Researcher: The target is a DRBM domain-containing protein from Polyporales: MAFPAAPPGTANSFFDRTGTHRFENPDHGGRKYLPQVNEWSVGTITWVCERSGGFDHLPQWDAYPVWRGEELKQFHASGQSKQRAKEDAAKKMATSGHC

The starting binder is a nanobody: QVQLVESGGGSVQAGGSLRLSCAASGNIRSIRLVGWFRQAPGKEREGVAALSKFLGRTYYADSVKGRFTVSLDNAKNTVYLQMNSLKPEDTALYYCAASTGLEIDNELDESEYDYWGQGTQVTVSA

Predicted complex (target, then binder):
Amino acid sequence: MAFPAAPPGTANSFFDRTGTHRFENPDHGGRKYLPQVNEWSVGTITWVCERSGGFDHLPQWDAYPVWRGEELKQFHASGQSKQRAKEDAAKKMATSGHC
Amino acid sequence: QVQLVESGGGSVQAGGSLRLSCAASGNIRSIRLVGWFRQAPGKEREGVAALSKFLGRTYYADSVKGRFTVSLDNAKNTVYLQMNSLKPEDTALYYCAASTGLEIDNELDESEYDYWGQGTQVTVSA
């Protein structure tokens, strides 16, 4: 593998899971996805953030989750703040069908 | 536990080109960002270019935009800096650096970087 692979021990990838967790939908009065995904992970997720452009007063940020050491860049999202980018990335992860 | 080795420095006349290489070895799976920095005599070290390994995004100092290009060869674990239209003010010791950080606020800020090469000299004559 040329890019970072799944954690040592050849454990199942996040994408090998059949998701069973039901998230509240923020659009229908539920909580935001980021805190829900963090709770679901029980401390096994970290969020990578990079400033990807924009002016200092109009920044652009990219974020994606790292779950149990697996870099889940497929759930990458951009936003005008770290929090917005993380929230949108969390939405992609929460709605992926693998949590 | 990451080792970085730069190569490709040298002397060239203004308007010329050079390509620097940065070969990475050791625990390279943890690297998220690779950057190029330079330090001219009597000046502070400054960020030149950076590349995000997982996102493929590139970042450039204003002084080099349009002239320098950073790229990655995953098979060789090597990052390149293609420097075109070189100017005497590009004369400096060029360093490769790598970051394992999770939150990067400024890809061209040396404080974001954990591992450093020893540098390769680029000299551009008028």

Where does it sit?

Modeller: Its CDR3 runs along the target strand spanning T46 to S52 and reaches K82 on a helix. CDR1 and CDR2 cover the neighbouring surface around target D62, Y64 and the E71 loop. Numbering is sequential along each chain, with no antibody scheme. All structures and binding changes here are predictions, not measurements.

Researcher: Is the CDR2 mutant F54V/R57S predicted to bind more strongly?

Modeller: No, more weakly. F54 lies against target Y64 and E71, and R57 forms a salt bridge with target D62. With both shortened, no reliable pose emerges, and their effects cannot be separated. The start remains the running best.

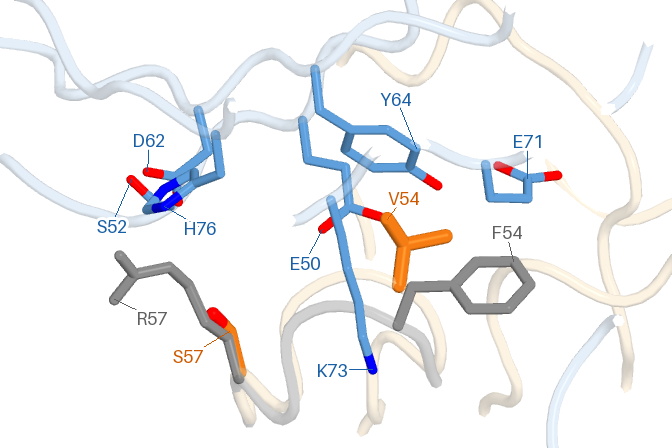
F54V/R57S overlaid on the earlier pose near target D62, Y64 and E71, with old side chains gray, new ones orange and target residues blue. Here and below, any dashes link polar atoms that lie close in one sampled model; the description keeps to bonds found in a majority of the models.

Researcher: Which direction does affinity move with Y59R, also in CDR2?

Modeller: Predicted affinity stays put. Tyrosine hydrogen-bonds to target E50 and rests on target S52, whereas arginine only grazes target R51. The pose shifts, and new contacts from binder F54 to target E50 and D62 may offset the losses. It is not kept.

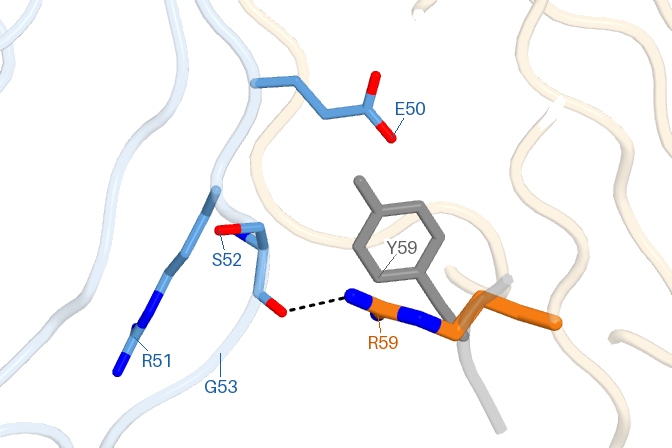
Y59R beside target E50, R51 and S52.

Researcher: Would R32G in CDR1 strengthen the grip?

Modeller: No, the modelled grip weakens. Arginine lays its long chain on target V48 and pairs its charge with target E71. Glycine can do neither, and the pose becomes uncertain. R32 stays.

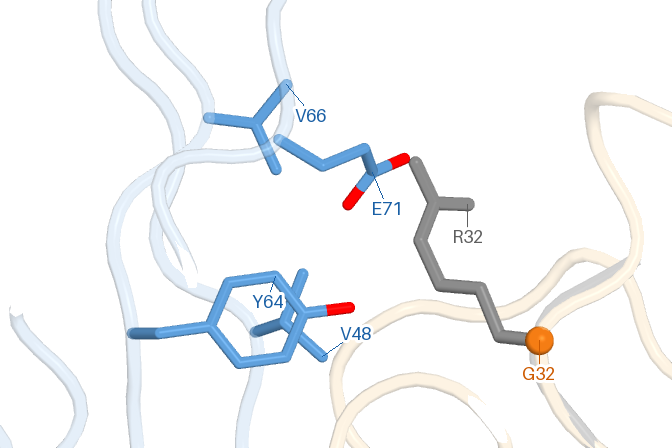
R32G overlaid on the earlier pose near target V48 and E71.

Researcher: Is L55G in CDR2 expected to bind more tightly?

Modeller: No, it is predicted to bind more weakly. Leucine nestles against target D62, Y64 and H76. Glycine probably leaves a gap and loosens the loop, and no dependable pose is found. L55 stays.

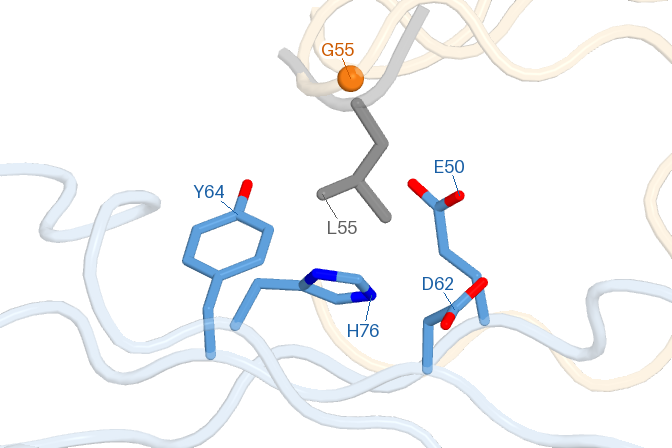
L55G overlaid on the earlier pose near target D62, Y64 and H76.

Researcher: Which way does affinity go with L102Y in CDR3?

Modeller: Upward, in the prediction. Tyrosine keeps leucine's contact with target T46 and its backbone hydrogen bond to target C49, and also reaches target V48. Covering more of the strand plausibly helps. This becomes the running best.

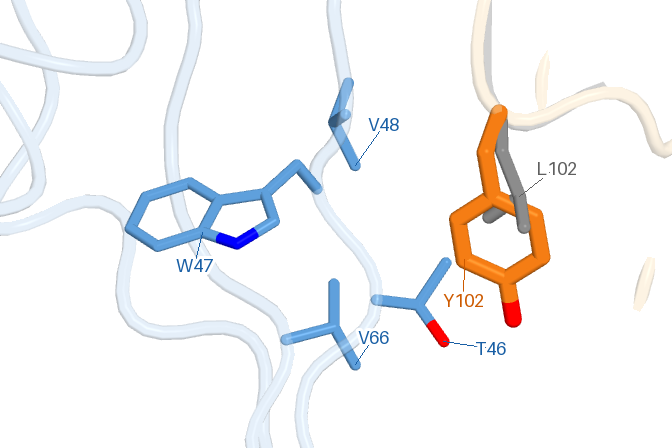
L102Y beside target T46 and V48.

Researcher: Would E103Y/D105Q, further along CDR3, strengthen binding?

Modeller: No, predicted binding falls sharply. Both acids form salt bridges with target K82, and E103 also pairs with target K86. Neutral replacements cannot supply that charge, and no convincing pose remains. The pair is dropped, with neither mutation singled out.

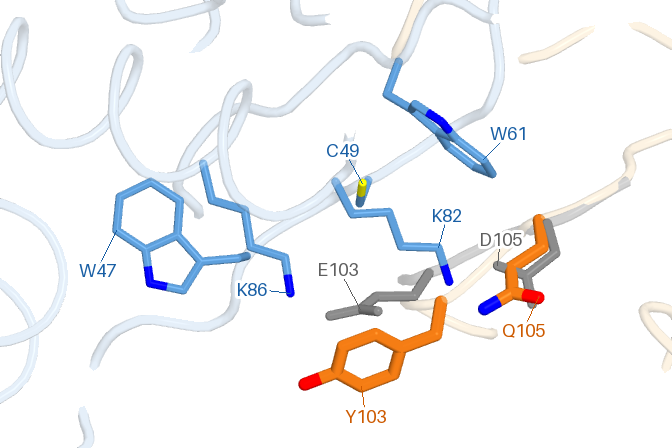
E103Y/D105Q overlaid on the earlier pose near target K82 and K86.

Researcher: Is the CDR3 mutant E107Q predicted to bind more strongly?

Modeller: Yes, it appears to. Glutamate puts a negative charge beside target E50. Glutamine is similar in size but neutral, and hydrogen-bonds to both E50 and the backbone of target R51. Turning repulsion into bonding seems to outweigh the salt bridges lost between binder E103 and target K86, and binder D105 and target K82. E107Q joins the running best.

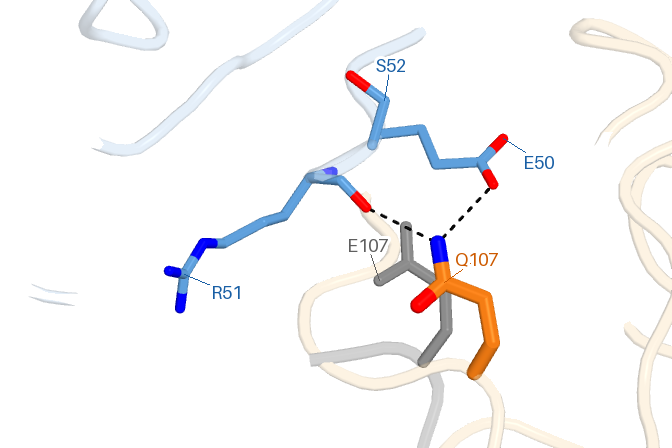
E107Q beside target E50 and R51.

Researcher: Where does affinity move with I104P in CDR3?

Modeller: Far downward, by prediction. I104 pairs its backbone with target C49 and R51 and leans on target E50. Proline lacks a backbone NH and restricts the chain, so it likely breaks this pairing. No credible pose results, and I104 stays.

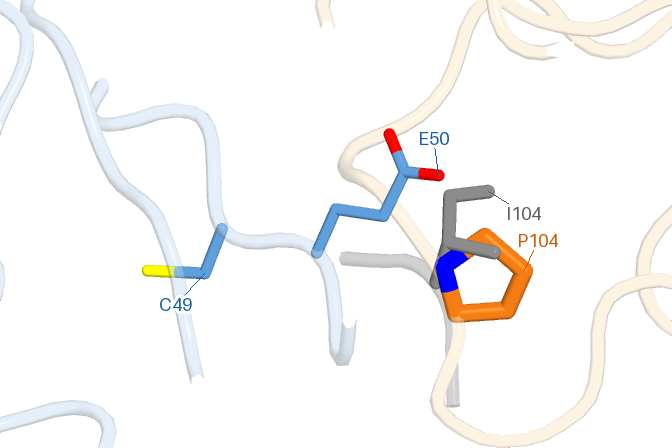
I104P overlaid on the earlier pose near target C49 and E50.

Researcher: Would V34L/K53L, in CDR1 and CDR2, tighten the grip?

Modeller: Yes, predicted binding strengthens. V34 has no consistent contact, and K53 only brushes target K73. Both leucines meet target F3, and L53 forms a backbone hydrogen bond to K73. Binder A24 and L51 also pick up target F3 and M1, respectively. A hydrophobic seat for the target's N-terminus may explain the gain, though neither leucine can be credited alone. Both are carried forward.

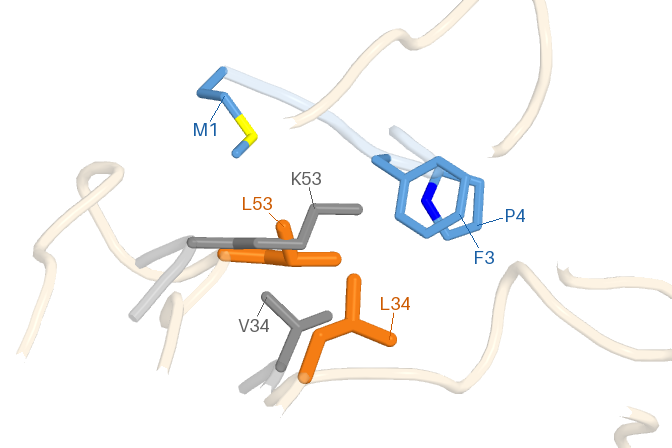
V34L/K53L near target M1, F3 and P4.

Researcher: Is I28V in CDR1 expected to bind more strongly?

Modeller: No, predicted binding is comparable. Isoleucine just skims target P4, and the smaller valine makes no lasting contact. The A24 and L51 contacts just gained also disappear, apparently at little cost. I28 stays.

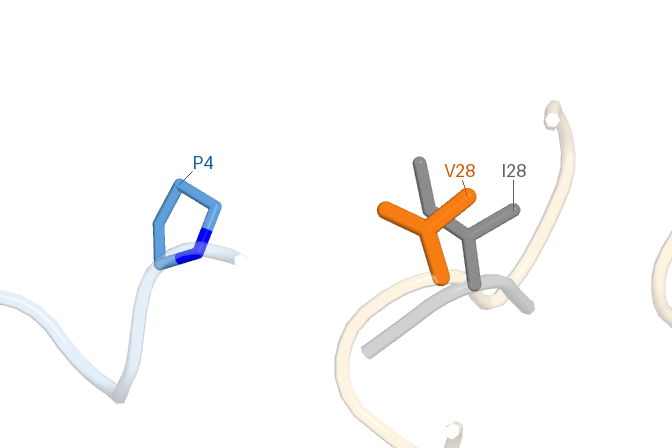
I28V near target P4.

Researcher: Which direction does affinity take with R32P/Y59R?

Modeller: It is computed to drop steeply. Proline gives up arginine's contacts with target V48 and E71, while R59 loses tyrosine's hydrogen bond to target E50. The earlier single mutants point toward position 32 as the main cause, though they had a different background. Neither mutation is kept.

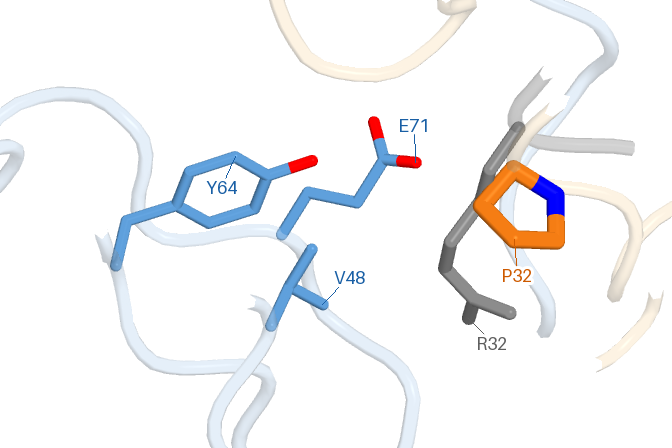
R32P near target V48, Y64 and E71.

Researcher: Would D105R in CDR3 strengthen binding?

Modeller: Yes, the prediction is stronger. By now aspartate only rests on target W61, while arginine sits near the like-charged target K82. Binder Y59 gains a hydrogen bond to the backbone of target S52, but binder R57 loses its salt bridge to target D62. These contacts do not explain the gain. D105R enters the running best.

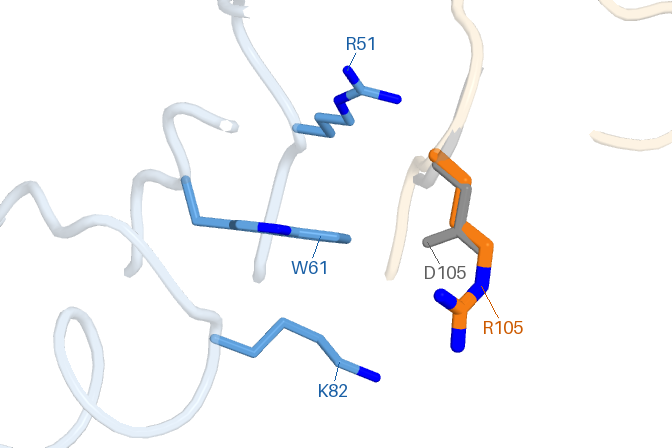
D105R near target R51, W61 and K82.

Researcher: Is R32Y predicted to bind more strongly?

Modeller: No, it appears much weaker. Here arginine touches target V48, hydrogen-bonds to target Y64 and pairs with target E71. Tyrosine loses all three and meets target P4 instead. Bulk evidently does not replace a long, positive side chain, so R32 stays.

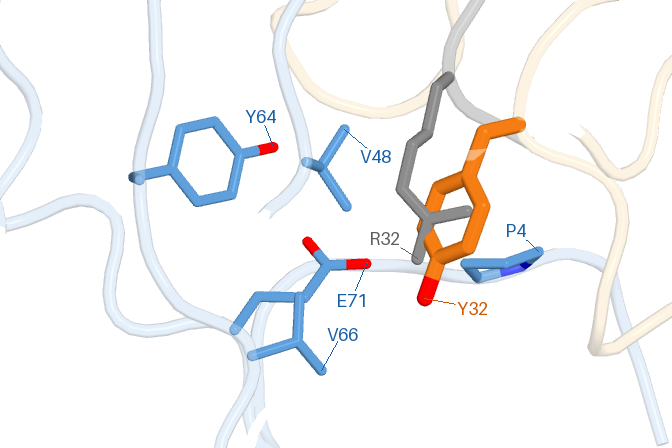
R32Y among target P4, V48, Y64 and E71.

Researcher: Which way does affinity move with F54K?

Modeller: Downward, in the model. The ring now spreads over target E50, D62, A63, Y64 and H76, while lysine touches just Y64 and E71. Binder R57 regains its salt bridge, but Q107 loses its bond to target E50. A flat ring seems to fill this patch better than a flexible charged chain, despite the nearby acids. F54 stays.

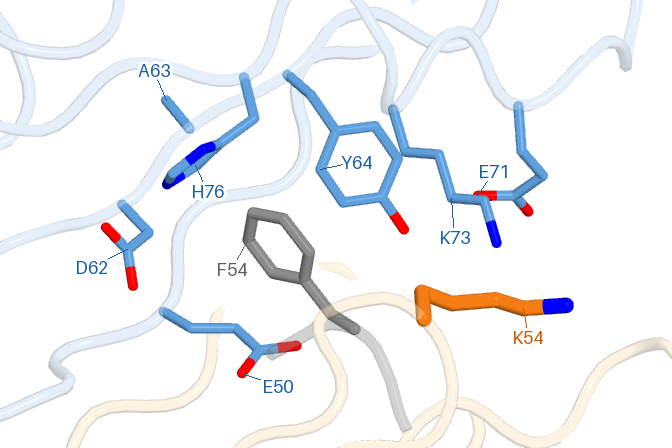
F54K among target E50, D62, Y64, E71 and H76.

Researcher: Would Y102I strengthen the grip?

Modeller: No, predicted binding stays roughly where it is. Isoleucine, like tyrosine, covers target T46 and V48 and keeps the backbone bond to target C49. Reaching V48, which the original leucine does not, may matter more than aromaticity. The running best keeps Y102.

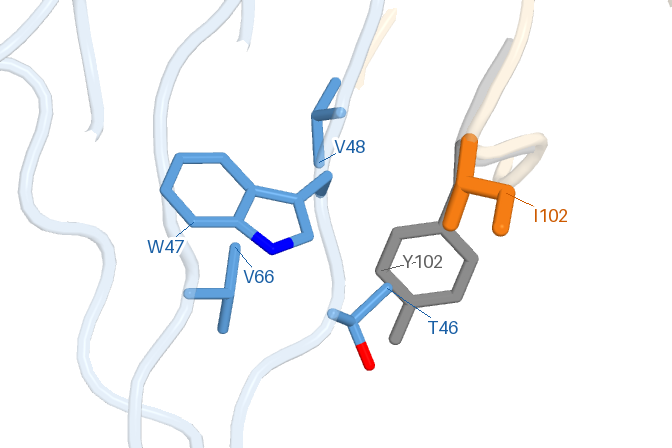
Y102I beside target T46 and V48.

Researcher: Is I104S/Q107R expected to bind more tightly?

Modeller: No, it is predicted to be far weaker, with no trustworthy pose. Serine could keep the backbone bonds, but offers less surface to target E50 and favors a strand less than isoleucine does. Arginine may not fit where glutamine bonds to target E50 and R51. Either could be responsible, and both are dropped.

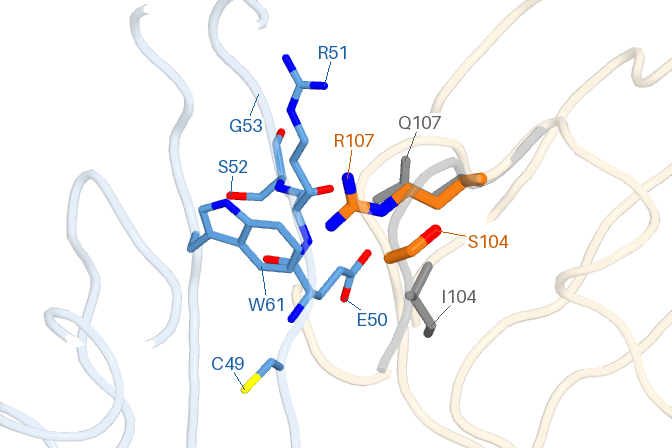
I104S/Q107R overlaid on the earlier pose near target C49, E50 and R51.

Researcher: Where does affinity go with E103M?

Modeller: Sharply downward in the prediction, and the pose is unresolved. Glutamate lies along target K82 and forms a salt bridge with it. Methionine has similar length but no charge, suggesting that the charge is what counts. That also fits the E103Y/D105Q result. E103 stays.

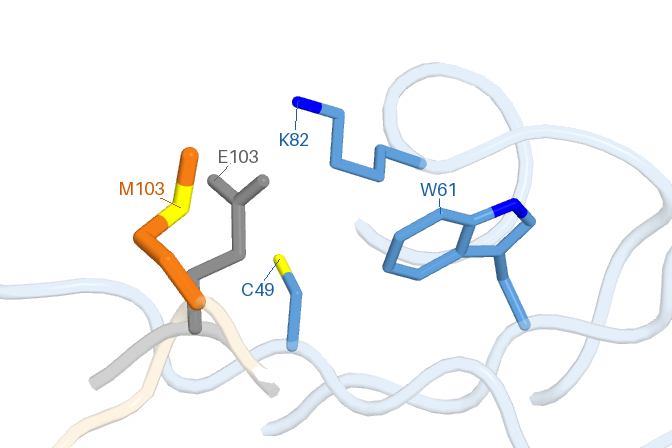
E103M overlaid on the earlier pose near target C49, W61 and K82.

Researcher: Would L55F/Y59L strengthen binding?

Modeller: No, the modelled grip weakens greatly. L55 touches target D62, and phenylalanine adds target E50, Y64 and H76. But binder F54 loses target D62 and A63, and L59 cannot make tyrosine's hydrogen bond to the target S52 backbone. Competition between the rings or that missing bond could be the cause. The pair is not kept.

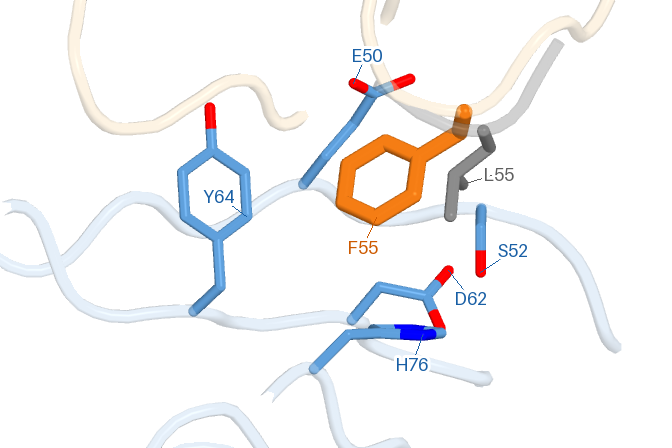
L55F among target E50, D62, Y64 and H76.

Researcher: Which design is best overall?

Modeller: The one carrying V34L/K53L/L102Y/D105R/E107Q. It is predicted to bind far more strongly than the start, with a confidently modelled interface.

Its sequence is: QVQLVESGGGSVQAGGSLRLSCAASGNIRSIRLLGWFRQAPGKEREGVAALSLFLGRTYYADSVKGRFTVSLDNAKNTVYLQMNSLKPEDTALYYCAASTGYEIRNQLDESEYDYWGQGTQVTVSA

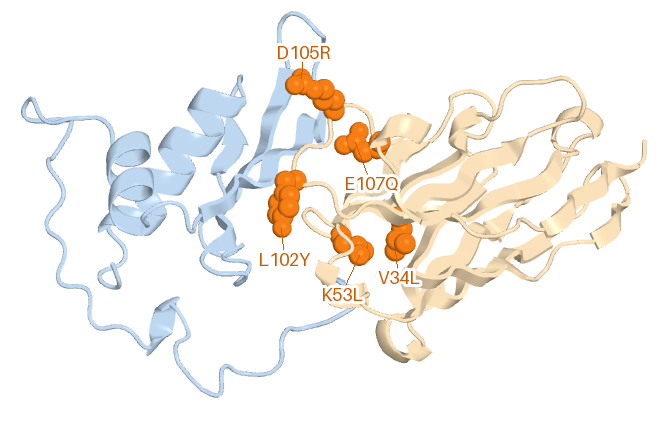
The final complex, with the target pale blue, the binder pale orange and side chains that differ from the start as orange spheres.

Researcher: What does this target want from a binder?

Modeller: The predictions favor a CDR3 whose backbone pairs with target C49 and R51, with isoleucine at 104 and tyrosine or isoleucine at 102 covering target T46 and V48. They favor an acid at 103 facing target K82, and neutral glutamine over glutamate at 107 beside target E50. Arginine at 105 is preferred to aspartate, for unclear reasons.

Outside CDR3, they favor arginine at 32 for target V48, Y64 and E71, an aromatic ring at 54 over the Y64 patch, and leucine at 55 against target D62. Leucines at 34 and 53 together accommodate target F3, alongside binder framework residues A24, L72, N74 and N77.

They argue against proline in the paired strand, glycine at 55, removing the charge at 32 or 103, and lysine at 54. Extra contacts from one larger side chain are no guarantee of better predicted binding, especially when its neighbours lose theirs.